Q: The target is a DNA-directed RNA polymerase II subunit from unclassified Caudoviricetes, possibly just one domain: MTEQKRKEIRRLEKLHGVKVGERIRLRIQSTLRDEEVDSDGVHEIRGKVYQVYERFVVIKTSFGTHPSYFWSDFEKWRVV

The starting antibody Fv is: VH: QVQLQQSGAELARPGASVKLSCKASGYTFTKYIIQWLKQRPGQGLEWIGAINPENDYTKFTQKFKDKATLTADKSSTTAYMQLSSLASEDSAVYYCARLKESTDSMDYWGQGTTLTVSS VL: QAVVTQESALTTSPGETVTLTCRSSTGAVTEWDYANWVQEKPDHLFTGLIGGTSKRVPGVPARFSGSLIGDKAALIITGAQTEDEAIYFCALDDDGVSVFGGGTKLTVL

Computed backbone of the complex, before any changes:
Amino acid sequence: MTEQKRKEIRRLEKLHGVKVGERIRLRIQSTLRDEEVDSDGVHEIRGKVYQVYERFVVIKTSFGTHPSYFWSDFEKWRVV
Amino acid sequence: QVQLQQSGAELARPGASVKLSCKASGYTFTKYIIQWLKQRPGQGLEWIGAINPENDYTKFTQKFKDKATLTADKSSTTAYMQLSSLASEDSAVYYCARLKESTDSMDYWGQGTTLTVSS
Amino acid sequence: QAVVTQESALTTSPGETVTLTCRSSTGAVTEWDYANWVQEKPDHLFTGLIGGTSKRVPGVPARFSGSLIGDKAALIITGAQTEDEAIYFCALDDDGVSVFGGGTKLTVL
Repeated sequence: MTEQKRKEIRRLEKLHGVKVGERIRLRIQSTLRDEEVDSDGVHEIRGKVYQVYERFVVIKTSFGTHPSYFWSDFEKWRVV
Repeated sequence: QVQLQQSGAELARPGASVKLSCKASGYTFTKYIIQWLKQRPGQGLEWIGAINPENDYTKFTQKFKDKATLTADKSSTTAYMQLSSLASEDSAVYYCARLKESTDSMDYWGQGTTLTVSS
Repeated sequence: QAVVTQESALTTSPGETVTLTCRSSTGAVTEWDYANWVQEKPDHLFTGLIGGTSKRVPGVPARFSGSLIGDKAALIITGAQTEDEAIYFCALDDDGVSVFGGGTKLTVL
């Protein structure tokens, strides 16, 4: 990893209030019926911040998938 | 309709290996995690590890990392656990269970496979 | 490594409300532990009840609920029935690895 890449990662972390490797939990409100497992219609994603980019963040889930989210969606769904 | 059908009882000698199977039906195999658990009398349930059939990602507790190998066959919708270097402490009932990751629920379980390791 | 502790046995009567608890040796149980509750009936019949602290598995009777109470996760059976006699396991999540308690044997008399 180059020094310029490290600086850009640190900038994005600061800008969005995250750290790569940070434990994350998202609660996504869904209109799909398959999320009826809980009564509030929420689909949960959990994992760690994996990669940060200008427009989106990539999460590494506990079982090896890597969903990406636009920052506006991530900030809306993030549980603090 | 969701069913996890496990293979039959196994009898093995110390030092051998065994491969247990878990045939899934009634759902899209690649959309759910398969977990494996061990139950010995008096020790409750121990979580061994899990496989994501979508991408073959595996995860284990440290205790089982060198004992168990997990694989999944998408074409037969079957998960496998191989146990190596068998010893008497490996005698137990072994379960597979489905994990719905979005709700973190272990909703469907197999019937269990009894393994007996005898000298 | 965390140790997950449950009551070894509880006795209740039909129609009573009973609460089973799940404690972690490392601190208070929170929503980040994703408490999971599983029922074992005779002949190794396992079924999932609750995931993610409070999310009821579809088809599980409404009398089963999950929550956090103080520093513990709890499984609450409101109006226990004779068929609820079983062993109940709690599991807490550690980065996708489940740590199980010893199980609570519930007797319904």

How does it sit?

A: H: and L: mark the heavy and light chains, each numbered sequentially; unprefixed residues are the target's. H:I33, H:A50, H:Y57, H:L99 and H:E101 surround the target's loop residue F63. H:S102 pairs backbones with strand residue E44, while acidic binder side chains meet R25, R46 and K48. All structures and binding effects here are computed, not measured, and may be mistaken.

Q: What would you expect from S to I at position H:102 with D to S at L:95?

A: Much weaker binding, probably, with no reliable pose. H:S102, in CDR-H3, lies against H43, and L:D95, in CDR-L3, pairs with K48. Branched isoleucine may crowd the strand, but either replacement could be responsible.

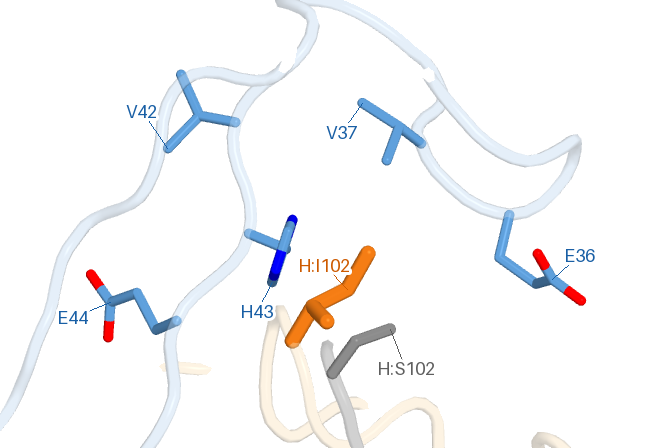
S to I at H:102 near H43 and E44, with the old side chain gray, the new orange and target residues blue. The close-ups each come from a single predicted structure, whose polar contacts are dashed; the text counts only contacts that most of the models share.

Q: What's the verdict on S to G at H:102 with Y to Q at L:34?

A: No real predicted change, so the start remains the working design. Glycine trades the H43 and E44 contacts for a backbone hydrogen bond to R46. In CDR-L1, glutamine loses tyrosine's R25 contact but hydrogen-bonds to R46. These gains may offset lost salt bridges to R46 and K48.

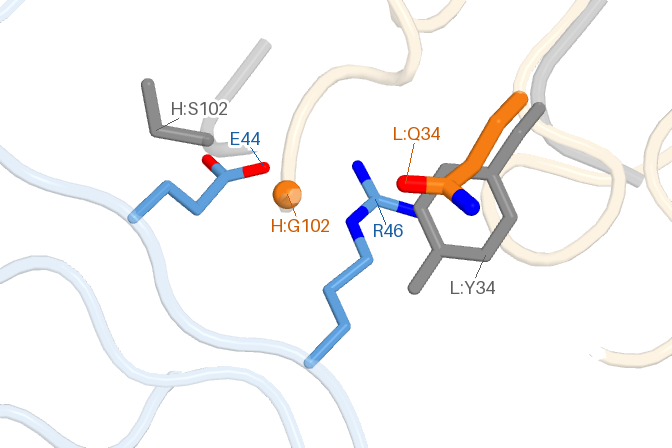
S to G at H:102 and Y to Q at L:34 near E44 and R46, with the old binder overlaid on the new pose.

Q: Gain, loss or wash for N to L at H:52 with T to P at H:103?

A: A large predicted loss, without a dependable pose. Leucine cannot reproduce the hydrogen bond from H:N52, in CDR-H2, to F63's backbone. H:T103 has no lasting contact, but proline could distort CDR-H3.

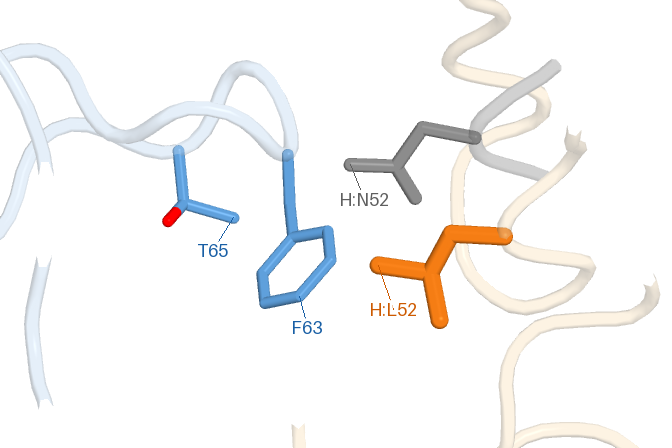
N to L at H:52 near F63 and T65.

Q: What about D to V at H:104 with D to Y at L:95?

A: Expect stronger binding; this becomes the working design. Valine gives up a salt bridge to R46 but lies against it and E44. Tyrosine trades the K48 bridge for packing on R23, R25 and R46, hydrogen-bonding to R25 and, through its backbone, S62. An aromatic ring plausibly suits these long, flat-tipped arginines, though the replacements share the credit.

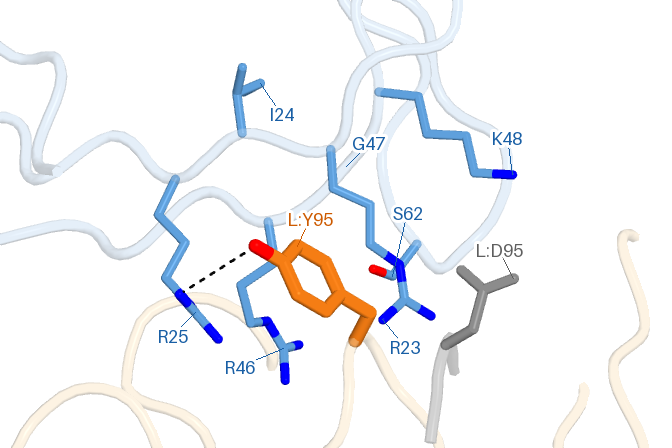
D to Y at L:95 among R23, R25, R46 and S62.

Q: Your verdict on N to I at H:52 with E to Y at H:101?

A: Strongly unfavorable in the prediction, and no pose is trustworthy. Isoleucine also cannot hydrogen-bond to F63's backbone, and tyrosine may be too bulky where glutamate touches F63.

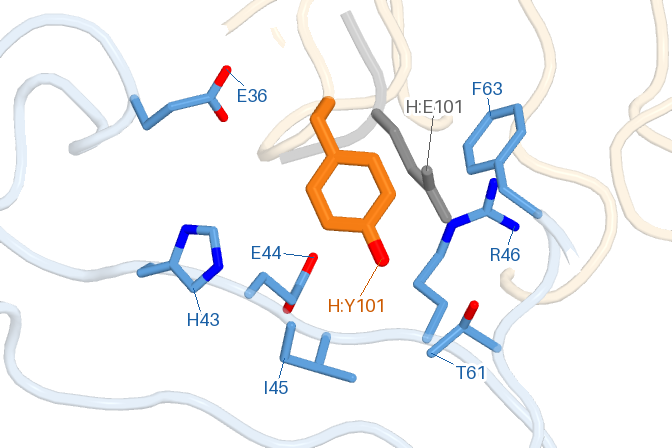
E to Y at H:101 near F63 and R46.

Q: Quick check on Y to L at H:57 with Y to V at L:95?

A: A large computed loss. Leucine, in CDR-H2, keeps F63 but loses G64. Valine leaves the arginines and touches only K48. Both probably cover too little surface.

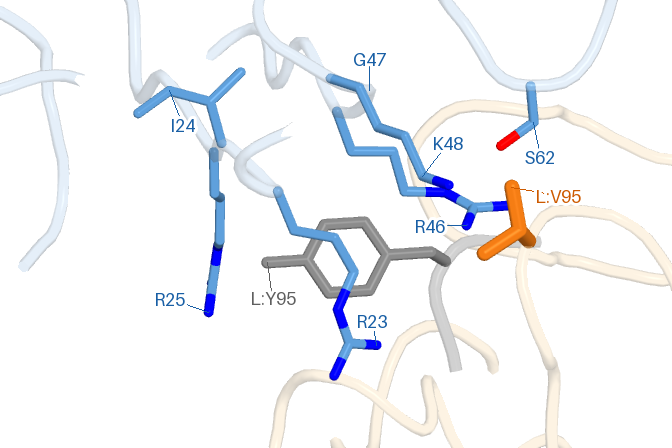
Y to V at L:95 near R23, R25, R46 and K48.

Q: What would you expect from Y to W at H:57 with E to Y at L:31?

A: Much weaker binding, likely. Tryptophan adds S62 to the F63 and G64 contacts. In CDR-L1, tyrosine swaps glutamate's current salt bridge with R27 for packing and hydrogen bonds with R27 and E44. The charge pair may matter more than the added surface.

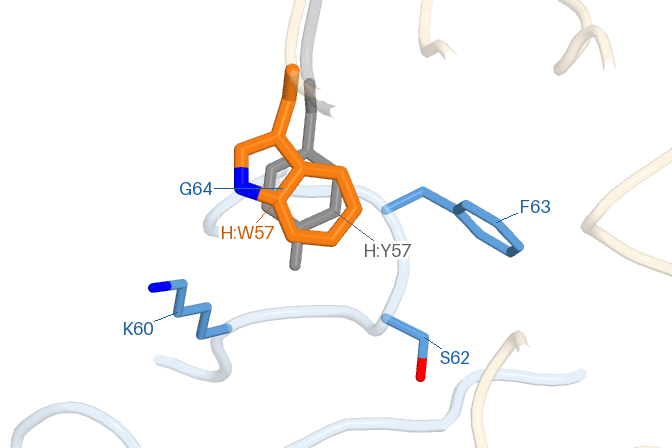
Y to W at H:57 beside S62, F63 and G64.

Q: And the verdict on Y to F at both H:32 and H:57?

A: Favorable: stronger predicted binding, and both carry forward. H:F57 still covers F63 and G64, so that packing needs no hydroxyl. H:F32, in CDR-H1, rests on E36 and V37, where tyrosine has no steady contact. Nearby, H:K31 gains salt bridges to D34 and E36, and H:T28 bonds to E36. Engaging this acidic loop may explain the gain.

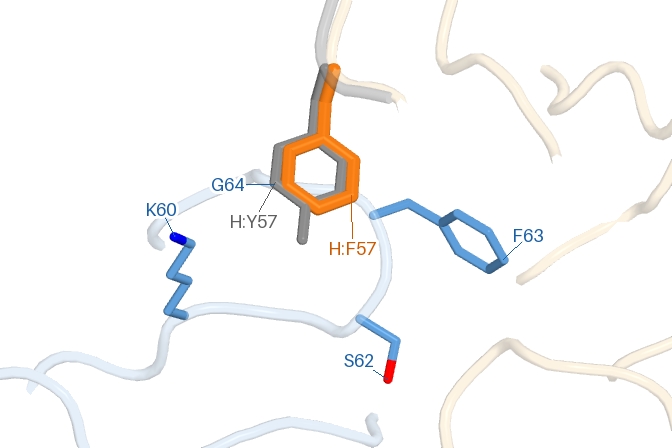
Y to F at H:57 beside F63 and G64.

Q: Gain, loss or wash for T to L at H:103 with Y to E at L:95?

A: A predicted loss. Leucine packs against D38 and E44, where threonine only grazes the surface. Glutamate restores a K48 salt bridge but abandons the arginines, which suggests that charge does not substitute for the ring.

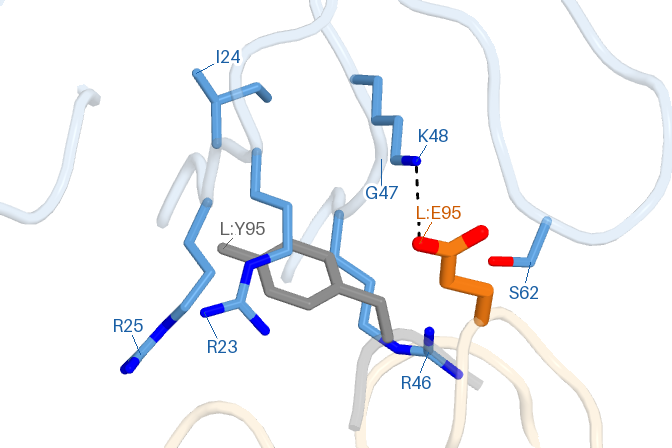
Y to E at L:95 near R23, R25, R46 and K48.

Q: What happens with T to D at H:28 and D to Y at L:94?

A: Expect far weaker binding. Aspartate loses threonine's hydrogen bonds to E36, perhaps repelled by the acidic loop, and H:K31's salt bridges vanish too. In CDR-L3, tyrosine still touches and hydrogen-bonds to R23 but forfeits aspartate's salt bridge.

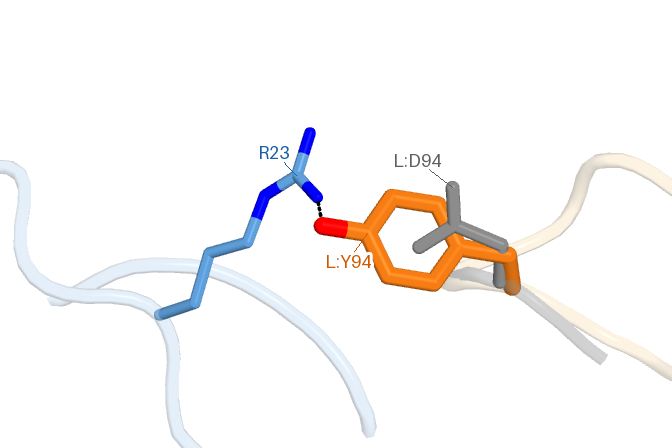
D to Y at L:94 beside R23.

Q: What's the verdict on K to R at H:100 with T to S at H:103?

A: Favorable by prediction, making this the working design. Lysine hydrogen-bonds to S39; arginine instead bonds to the E35 and E36 backbones, packs on E36 and pairs with D38. Its broad, charged tip seems suited to this loop. Serine adds a hydrogen bond to D38, while H:T28 shifts to E35.

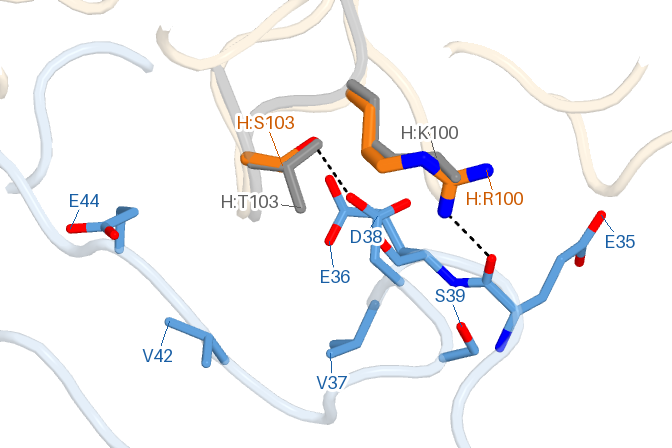
K to R at H:100 and T to S at H:103 near E35, E36 and D38.

Q: Quick check on F to Y at H:57 with Y to D at L:95?

A: A modelled loss. Both rings at H:57 touch F63 and G64. Aspartate hydrogen-bonds to S62 but loses the arginine packing, the likelier cause.

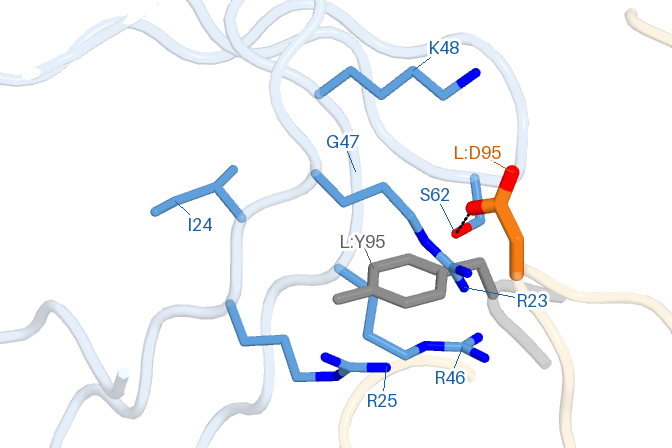
Y to D at L:95 near R23, R25, R46 and S62.

Q: What would you expect from R to G at H:100 with S to G at H:102?

A: Far weaker binding, probably, with no settled pose. Arginine's hold on the acidic loop goes, as does the serine hydroxyl, which now bonds to E36. Glycine at H:102 is tolerated in an earlier design, so suspicion falls on losing arginine or loosening CDR-H3 twice.

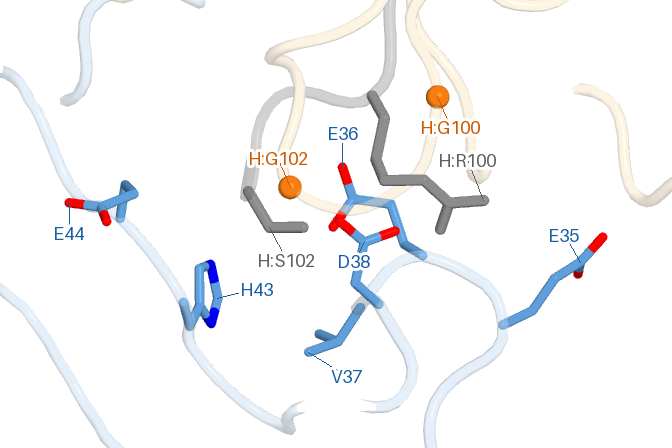
R to G at H:100 and S to G at H:102 near E36, D38 and E44, overlaid on the earlier design's pose.

Q: Your verdict on K to Y at H:59 with E to Y at L:31?

A: Very unfavorable, as computed. In CDR-H2, tyrosine exchanges lysine's hydrogen bond to the S62 backbone for contact with F63. L:Y31 again meets R27 and E44 without a salt bridge. Both designs carrying it fall sharply, though it is never tried alone.

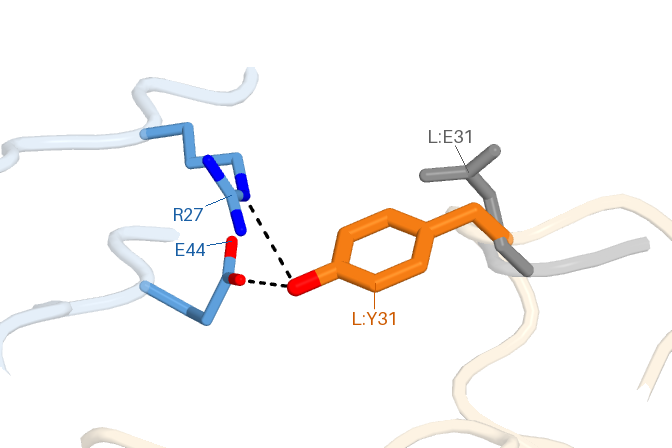
E to Y at L:31 beside R27 and E44.

Q: Gain, loss or wash for T to I at H:28 with E to D at L:31?

A: A predicted loss. Aspartate keeps the R27 bridge, but isoleucine loses the E35 hydrogen bonds and merely brushes E36. H:F32 and H:R100 also shed loop contacts, suggesting that threonine helps seat this region.

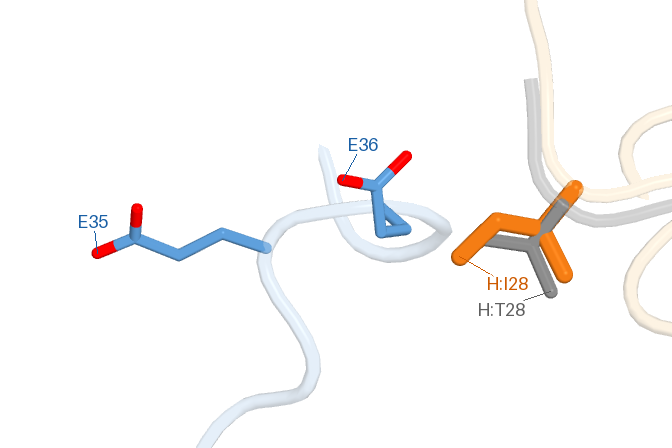
T to I at H:28 near E35 and E36.

Q: What about Y to E at H:27 with E to G at H:101?

A: Expect much weaker binding. H:Y27 only skims E35, and glutamate makes no lasting contact. Glycine loses the F63 packing and a backbone bond to E36, while H:T28 and H:K31 release E35 and D34. Charge repulsion or a floppier CDR-H3 could be responsible.

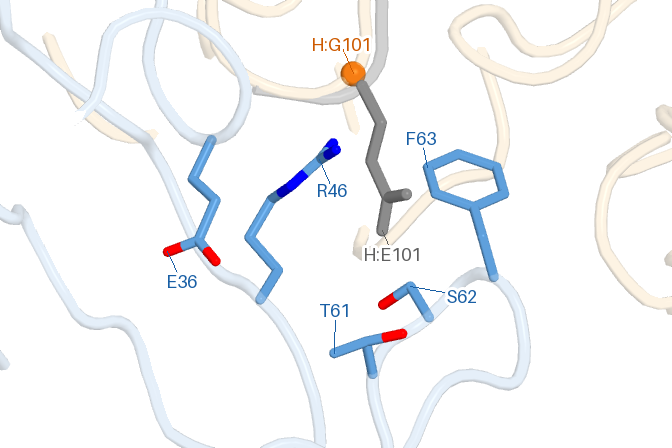
E to G at H:101 near E36 and F63.

Q: What's the verdict on E to L at H:101 with S to A at H:102?

A: Unfavorable: weaker predicted binding. Leucine preserves the F63 and E36 contacts. Alanine keeps the backbone bonds and adds packing on E36 and V37, but lacks serine's hydroxyl for bonding to E36. That may be the cost, although the contacts largely survive and settle little.

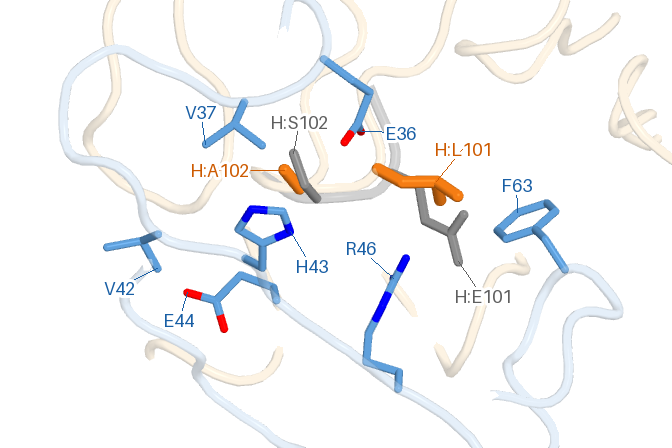
E to L at H:101 and S to A at H:102 near E36, H43, E44 and F63.

Q: Which design is best overall?

A: The working design, with H:F32, H:F57, H:R100, H:S103, H:V104 and L:Y95. It has a confidently modelled interface and is predicted to bind far better than the start: VH: QVQLQQSGAELARPGASVKLSCKASGYTFTKFIIQWLKQRPGQGLEWIGAINPENDFTKFTQKFKDKATLTADKSSTTAYMQLSSLASEDSAVYYCARLRESSVSMDYWGQGTTLTVSS VL: QAVVTQESALTTSPGETVTLTCRSSTGAVTEWDYANWVQEKPDHLFTGLIGGTSKRVPGVPARFSGSLIGDKAALIITGAQTEDEAIYFCALDDYGVSVFGGGTKLTVL

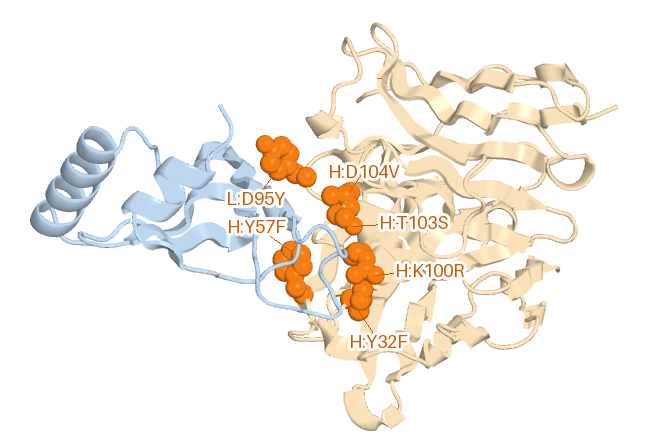
The final complex, with the target pale blue, the binder pale orange and changed side chains as orange spheres.

Q: What does this target want from a binder?

A: Since replacements come in pairs, individual preferences are inferred. Around F63, the predictions favor packing from H:I33, H:A50, H:F57, H:L99 and H:E101, with polar H:N52, H:N55 and H:K59 bonding to the target's backbone.

Along the acidic D34 to D38 loop, they favor positive H:K31 and H:R100, small hydroxyl side chains at H:28, H:102 and H:103, and phenylalanine at H:32.

On the arginines, they favor aromatic L:W32, L:Y34 and L:Y95 alongside H:V104, with acidic L:E31, L:D93 and L:D94 pairing with R27, R46 and R23.

They argue against aliphatic residues at H:52, new acids in CDR-H1, glycine at H:100 or H:101, tyrosine at L:31 or L:94, and giving up the ring at L:95.